Q: The target is formylmethanofuran dehydrogenase subunit D from Candidatus Methanoliparales.

Target sequence: MKREVKLITGRTLDQGRFIEHKHSDGYLNAAAICRINPRLMKDIGIDEGGGVKVITDVADVVVRAVGDDNIGEEMIFVPMGPWANFVLGMDVGMAGMPSFKGVNAKIESTDEKTPKMEELMKRYMI

Starting minibinder: SRYVIRKVAGLLSQFVKNTLYFRGIYDEKIIEEKLEETRRLSKEYLEQGRSVDELLEAVLNMV

Predicted structure:
């Protein structure tokens, strides 16, 4: 079941500590996530740690759900990084989006796996 | 293609910028130098038909 949301992105500081592990699950767990209000998760059947397909006008990407009571019930937060970049269609050197501005998106629960960064790159190479 | 190179470099640029920020590097000149190198590696490797795994490794060695 698809739900319309505002997609917010922004910087977090916990991503880079895993850089030494170029394929590490730690970076994936820190950056390939979607922070969602637990009430919204319940409404659309998304479990903690479950797959969320985030859909915009330009792309879709699967990230992992992280419950966050501080996120409003009509929005989601995806950390600034490769997965947010992919779903937003950002180019090189592009300034980040303002933290108060949302992008229209849809979300749904999925059993699809979150792609690693290599897979995101490969999706542009088809 | 130029589109593919720009998009791949964009993904890697977000990764590089986040890594530099985590290490406490906020100097705009240093960050831009690393982003320029990221774009150069992306163009070079993709034009040579090298794998994205090789490109990612080169970027990781640079940061």

A: Every structure here is a model of binder and target together, and every binding outcome is a prediction rather than a measurement.

Q: The first mutant swaps L to F at position 56, in binder helix 3, where leucine touches target H23, M117, E118 and M121. What happens?

A: Predicted binding is far stronger, and this becomes the parent sequence. F56 keeps those contacts except H23, while binder N18 and F22 gain contact with target Y27. The larger ring probably fills the space beside the methionines more fully.

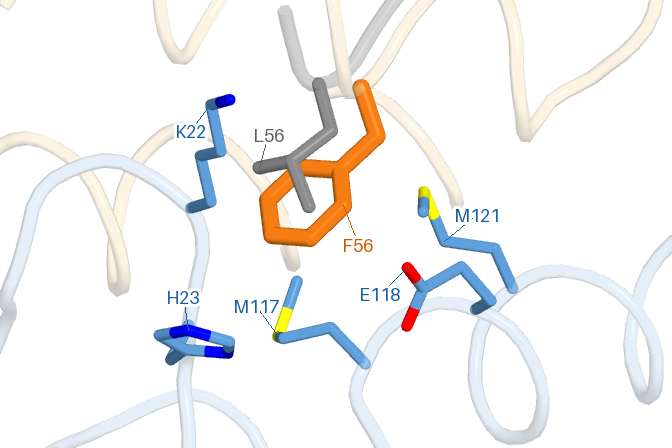
L to F at position 56 near target M117, E118 and M121, with the old side chain gray, the new one orange and target residues blue. These views use one predicted model apiece and draw its polar contacts as dashes; the text counts only contacts that most of the models share.

Q: What about L to F at position 12, in helix 1, where leucine rests on target M121?

A: It is predicted to bind far worse. The model cannot place the binder reliably, so crowding by the ring is only a possible explanation.

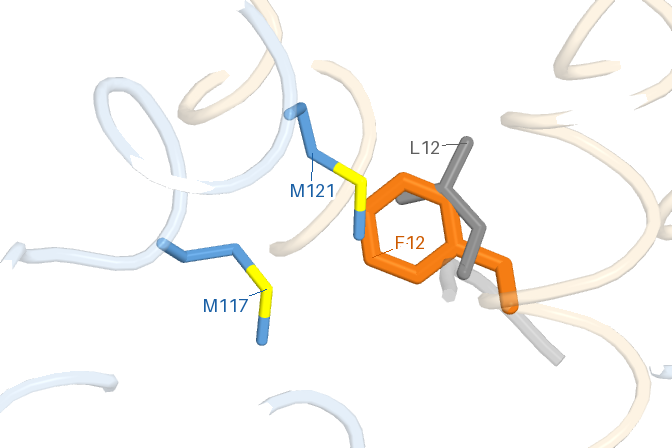
L to F at position 12, near target M117 and M121.

Q: Binder V8 also touches target M121. How does V to N at position 8 fare?

A: It comes out far behind in the prediction, with no dependable binding arrangement. A polar amide probably makes a poor partner for the nonpolar methionine.

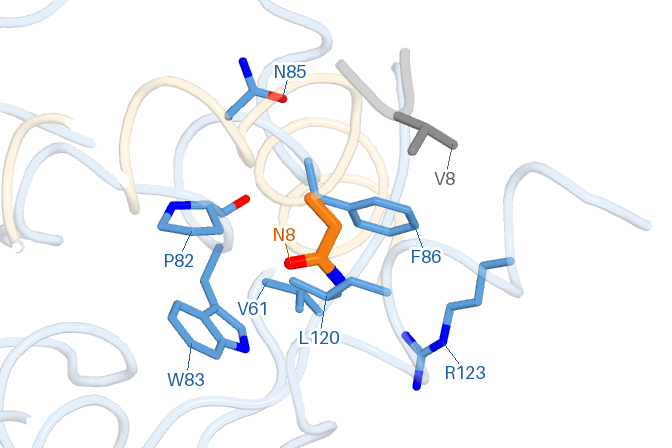
V to N at position 8, overlaid on the parent's pose, with target P82, F86 and L120.

Q: Binder D53 forms a salt bridge with target K122 but sits near the similarly charged E118. What does D to R at position 53 do?

A: It is predicted to impair binding greatly, and the binder's placement becomes uncertain. Arginine might attract target E118, but turning the K122 pairing into repulsion may cost more.

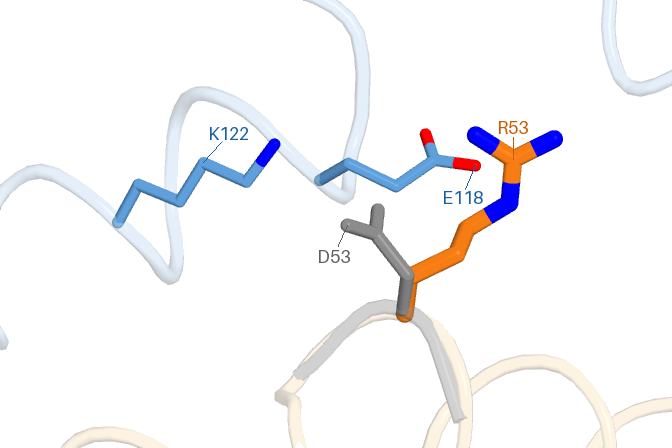
D to R at position 53, overlaid on the parent's pose, with target E118 and K122.

Q: And F to H at position 56, where the ring lies against target M117, E118 and M121?

A: Predicted binding is far weaker. Histidine keeps these neighbors and adds a hydrogen bond to E118, but that apparently cannot compensate for a smaller, more polar ring beside the methionines.

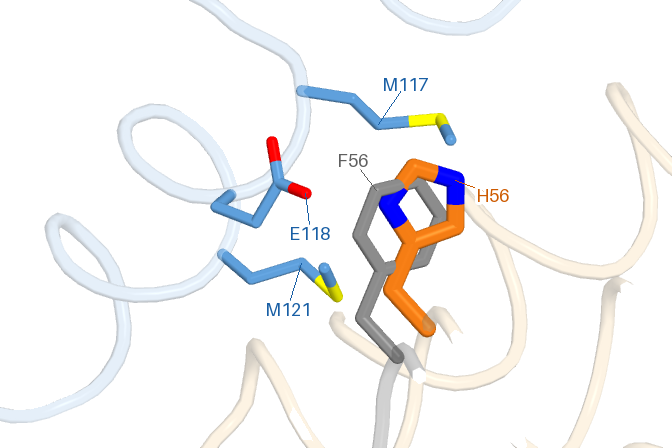
F to H at position 56, near target M117, E118 and M121.

Q: Binder L11, in helix 1, sits among target P82, N85, F86, L120, M121 and Y124. What follows from L to F at position 11?

A: The mutant is far less likely to bind, by the model, and no trustworthy pose emerges. This largely hydrophobic pocket may not accommodate a bulky, rigid ring.

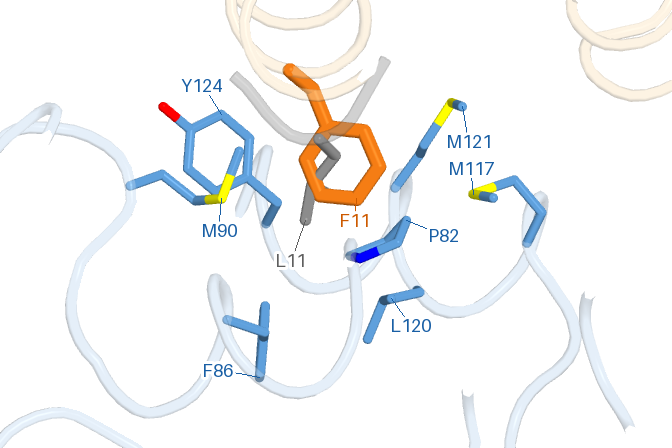
L to F at position 11, near target P82, F86, L120, M121 and Y124.

Q: Binder G10 only grazes target N85. How about G to L at position 10?

A: That swap falls far behind the parent sequence in the prediction. Leucine reaches target M90, a new contact that does not explain the loss.

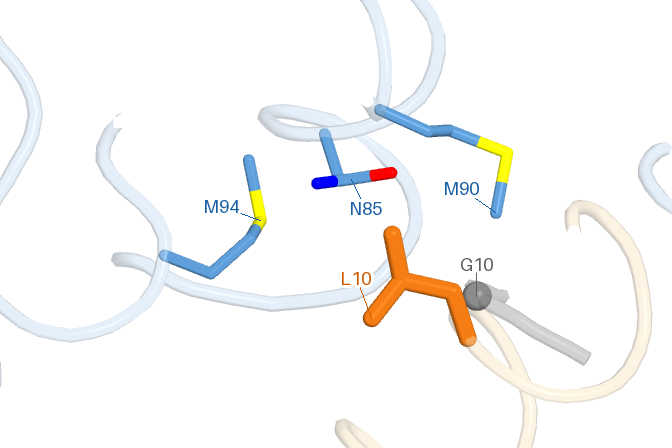
G to L at position 10, near target N85, M90 and M94.

Q: Binder F15 touches target I19, Y27 and M117. What happens with F to M at position 15?

A: It is predicted to bind much worse. The binder sits differently, with its M15 against target G81, P82 and N85. An aromatic ring here may help hold the original orientation.

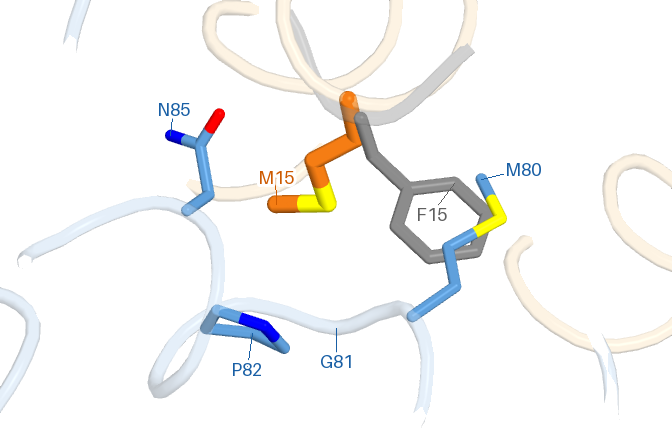
F to M at position 15, with the parent overlaid on the mutant's pose near target G81, P82 and N85.

Q: What about F to T at position 56, replacing the ring beside target M117, E118 and M121?

A: Predicted binding drops sharply, and the model settles on no reliable arrangement. Threonine is probably too short and polar to cover this patch.

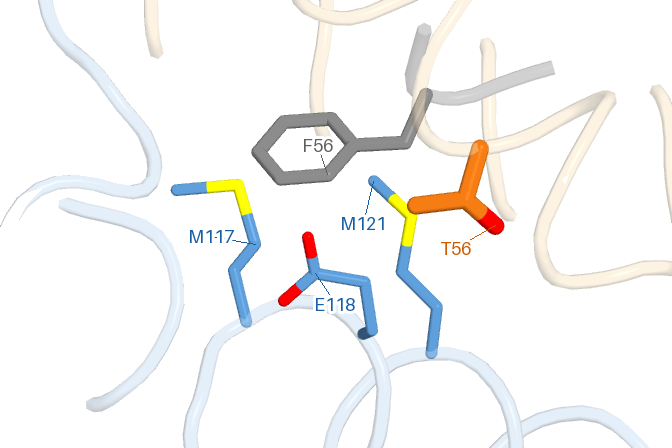
F to T at position 56, near target M117, E118 and M121.

Q: Binder Q14 touches target G81, P82 and N85, and hydrogen bonds to the G81 backbone. How does Q to N at position 14 do?

A: It comes out far behind in the prediction. Asparagine keeps the neighbors but loses the hydrogen bond, plausibly because its side chain is one carbon shorter.

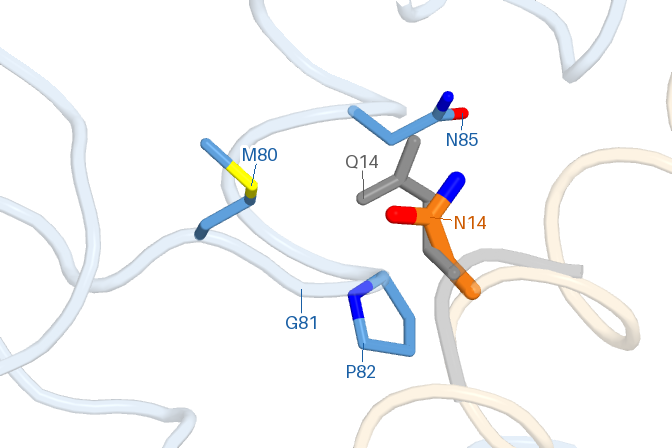
Q to N at position 14, near target G81, P82 and N85.

Q: Binder F22, late in helix 1, lies against target F18, Y27 and A30. What does F to G at position 22 do?

A: It is predicted to improve binding, and joins F56 in the parent sequence. Glycine makes no consistent target contact, while binder R39 now touches target V92. Removing the ring may let the binder settle better, though the contacts give no clear explanation.

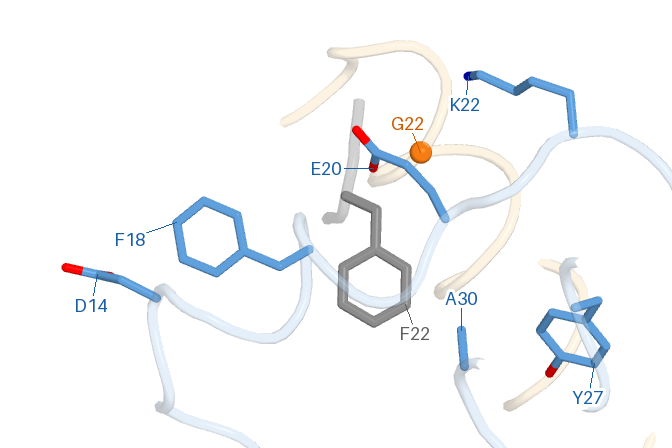
F to G at position 22, near target F18, Y27 and A30.

Q: And L to E at position 11, in the pocket that includes target F86, L120 and M121?

A: Predicted binding is much weaker. The binder adopts another pose, with its E11 against target M125. Burying a charge in the original pocket is probably too costly.

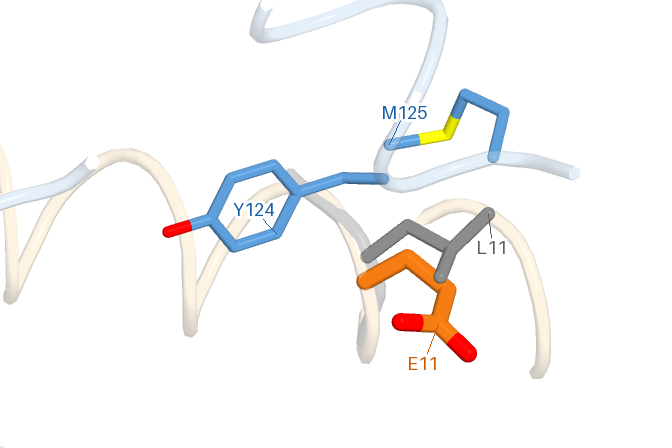
L to E at position 11, with the parent overlaid on the mutant's pose near target Y124 and M125.

Q: Binder K7 leans on target Y124 and hydrogen bonds to the backbone of target G89. What about K to N at position 7?

A: By the model, this mutant is far less likely to bind, and its placement is unclear. Asparagine probably lacks the reach to make lysine's contacts.

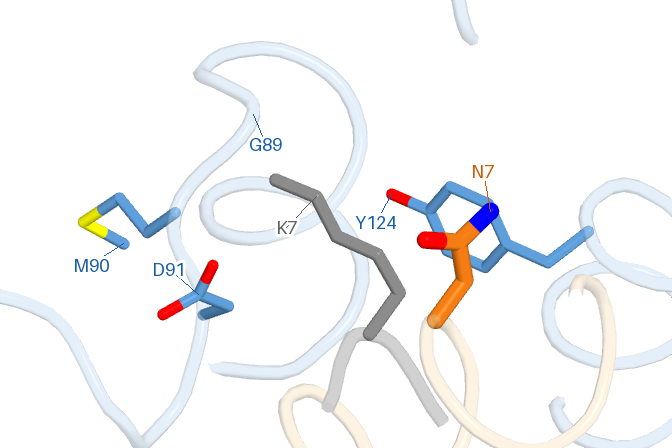
K to N at position 7, overlaid on the parent's pose, with target G89, D91 and Y124.

Q: Binder L60, in helix 3, has no consistent target contact in the parent sequence. How does L to K at position 60 fare?

A: It comes out ahead in the prediction and is carried forward with F56 and G22. Lysine makes no lasting contact either, but binder L12 gains one with target M117. The benefit may be indirect, perhaps because a charged side chain suits an exposed site.

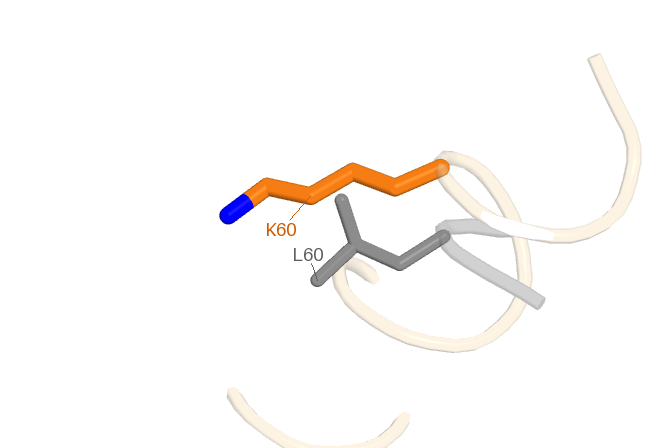
L to K at position 60, with no target residue close enough to draw.

Q: What happens with Q to Y at position 14, where glutamine touches target G81, P82 and N85?

A: The mutant is predicted to bind worse. Tyrosine keeps those contacts and adds target M80 and V92, but binder Y26 loses target L13. The bulkier ring may disturb the fit elsewhere.

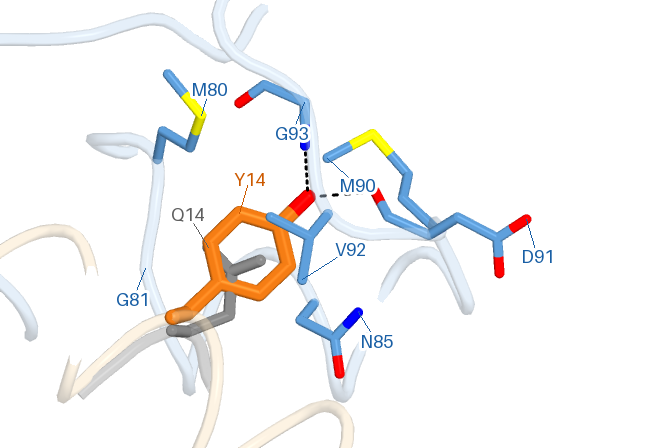
Q to Y at position 14, near target M80, G81, N85 and V92.

Q: And L to I at position 11, where leucine touches target P82, N85, F86, L120, M121 and Y124?

A: It is predicted to impair binding severely. Isoleucine gains target M117 but loses N85 and F86, and binder N18 loses its hydrogen bond to the target M80 backbone. Branching closer to the backbone seems to fit this pocket poorly, even at the same size.

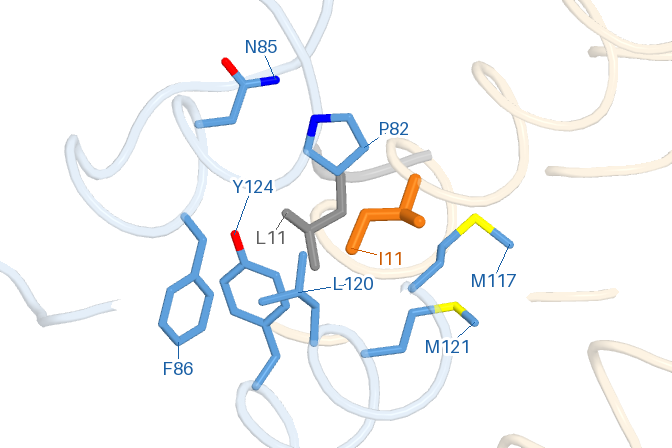
L to I at position 11, near target N85, F86, M117 and M121.

Q: Binder F15 now rests on target Y27. What does F to Y at position 15 do?

A: Predicted binding is about the same, so the parent sequence stays. Tyrosine keeps the Y27 contact, suggesting that either ring serves. Elsewhere, binder K17 gains a hydrogen bond to the target A95 backbone, and binder Y26 loses target L13.

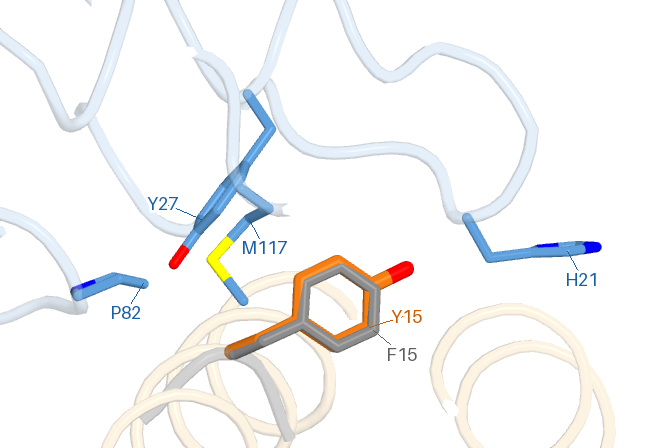
F to Y at position 15, near target H21, Y27, P82 and M117.

Q: Which design is best overall?

A: It combines L to F at position 56, F to G at position 22 and L to K at position 60. It is predicted to bind far better than the start, with a confidently modeled interface.

Final sequence: SRYVIRKVAGLLSQFVKNTLYGRGIYDEKIIEEKLEETRRLSKEYLEQGRSVDELFEAVKNMV

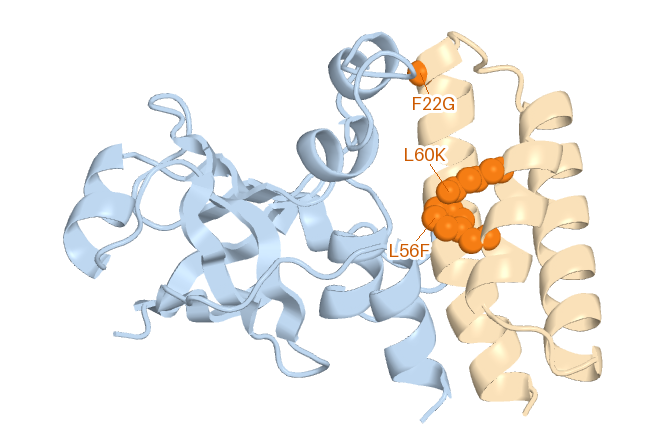
The final complex, with the target pale blue, the binder pale orange and side chains that differ from the start as orange spheres.

Q: What does this target want from a binder?

A: The predictions favor closely fitted hydrophobic side chains on helices 1 and 3. Binder position 11 does best with leucine in the pocket around target F86, L120 and Y124. Position 56 prefers phenylalanine against target M117 and M121, supported by binder V8 and L12, and position 15 suits phenylalanine or tyrosine against target Y27.

Around that core, they favor binder K7 beside target Y124, binder Q14 beside target G81, and binder D53 paired with target K122. Glycine at 22 and lysine at 60 are preferred despite making no consistent contact.

They disfavor a ring, a charge or altered branching at binder position 11, polar replacements at 8 and 56, extra bulk at 10, 12 and 14, shorter side chains at 7 and 14, loss of the ring at 15, and charge reversal at 53.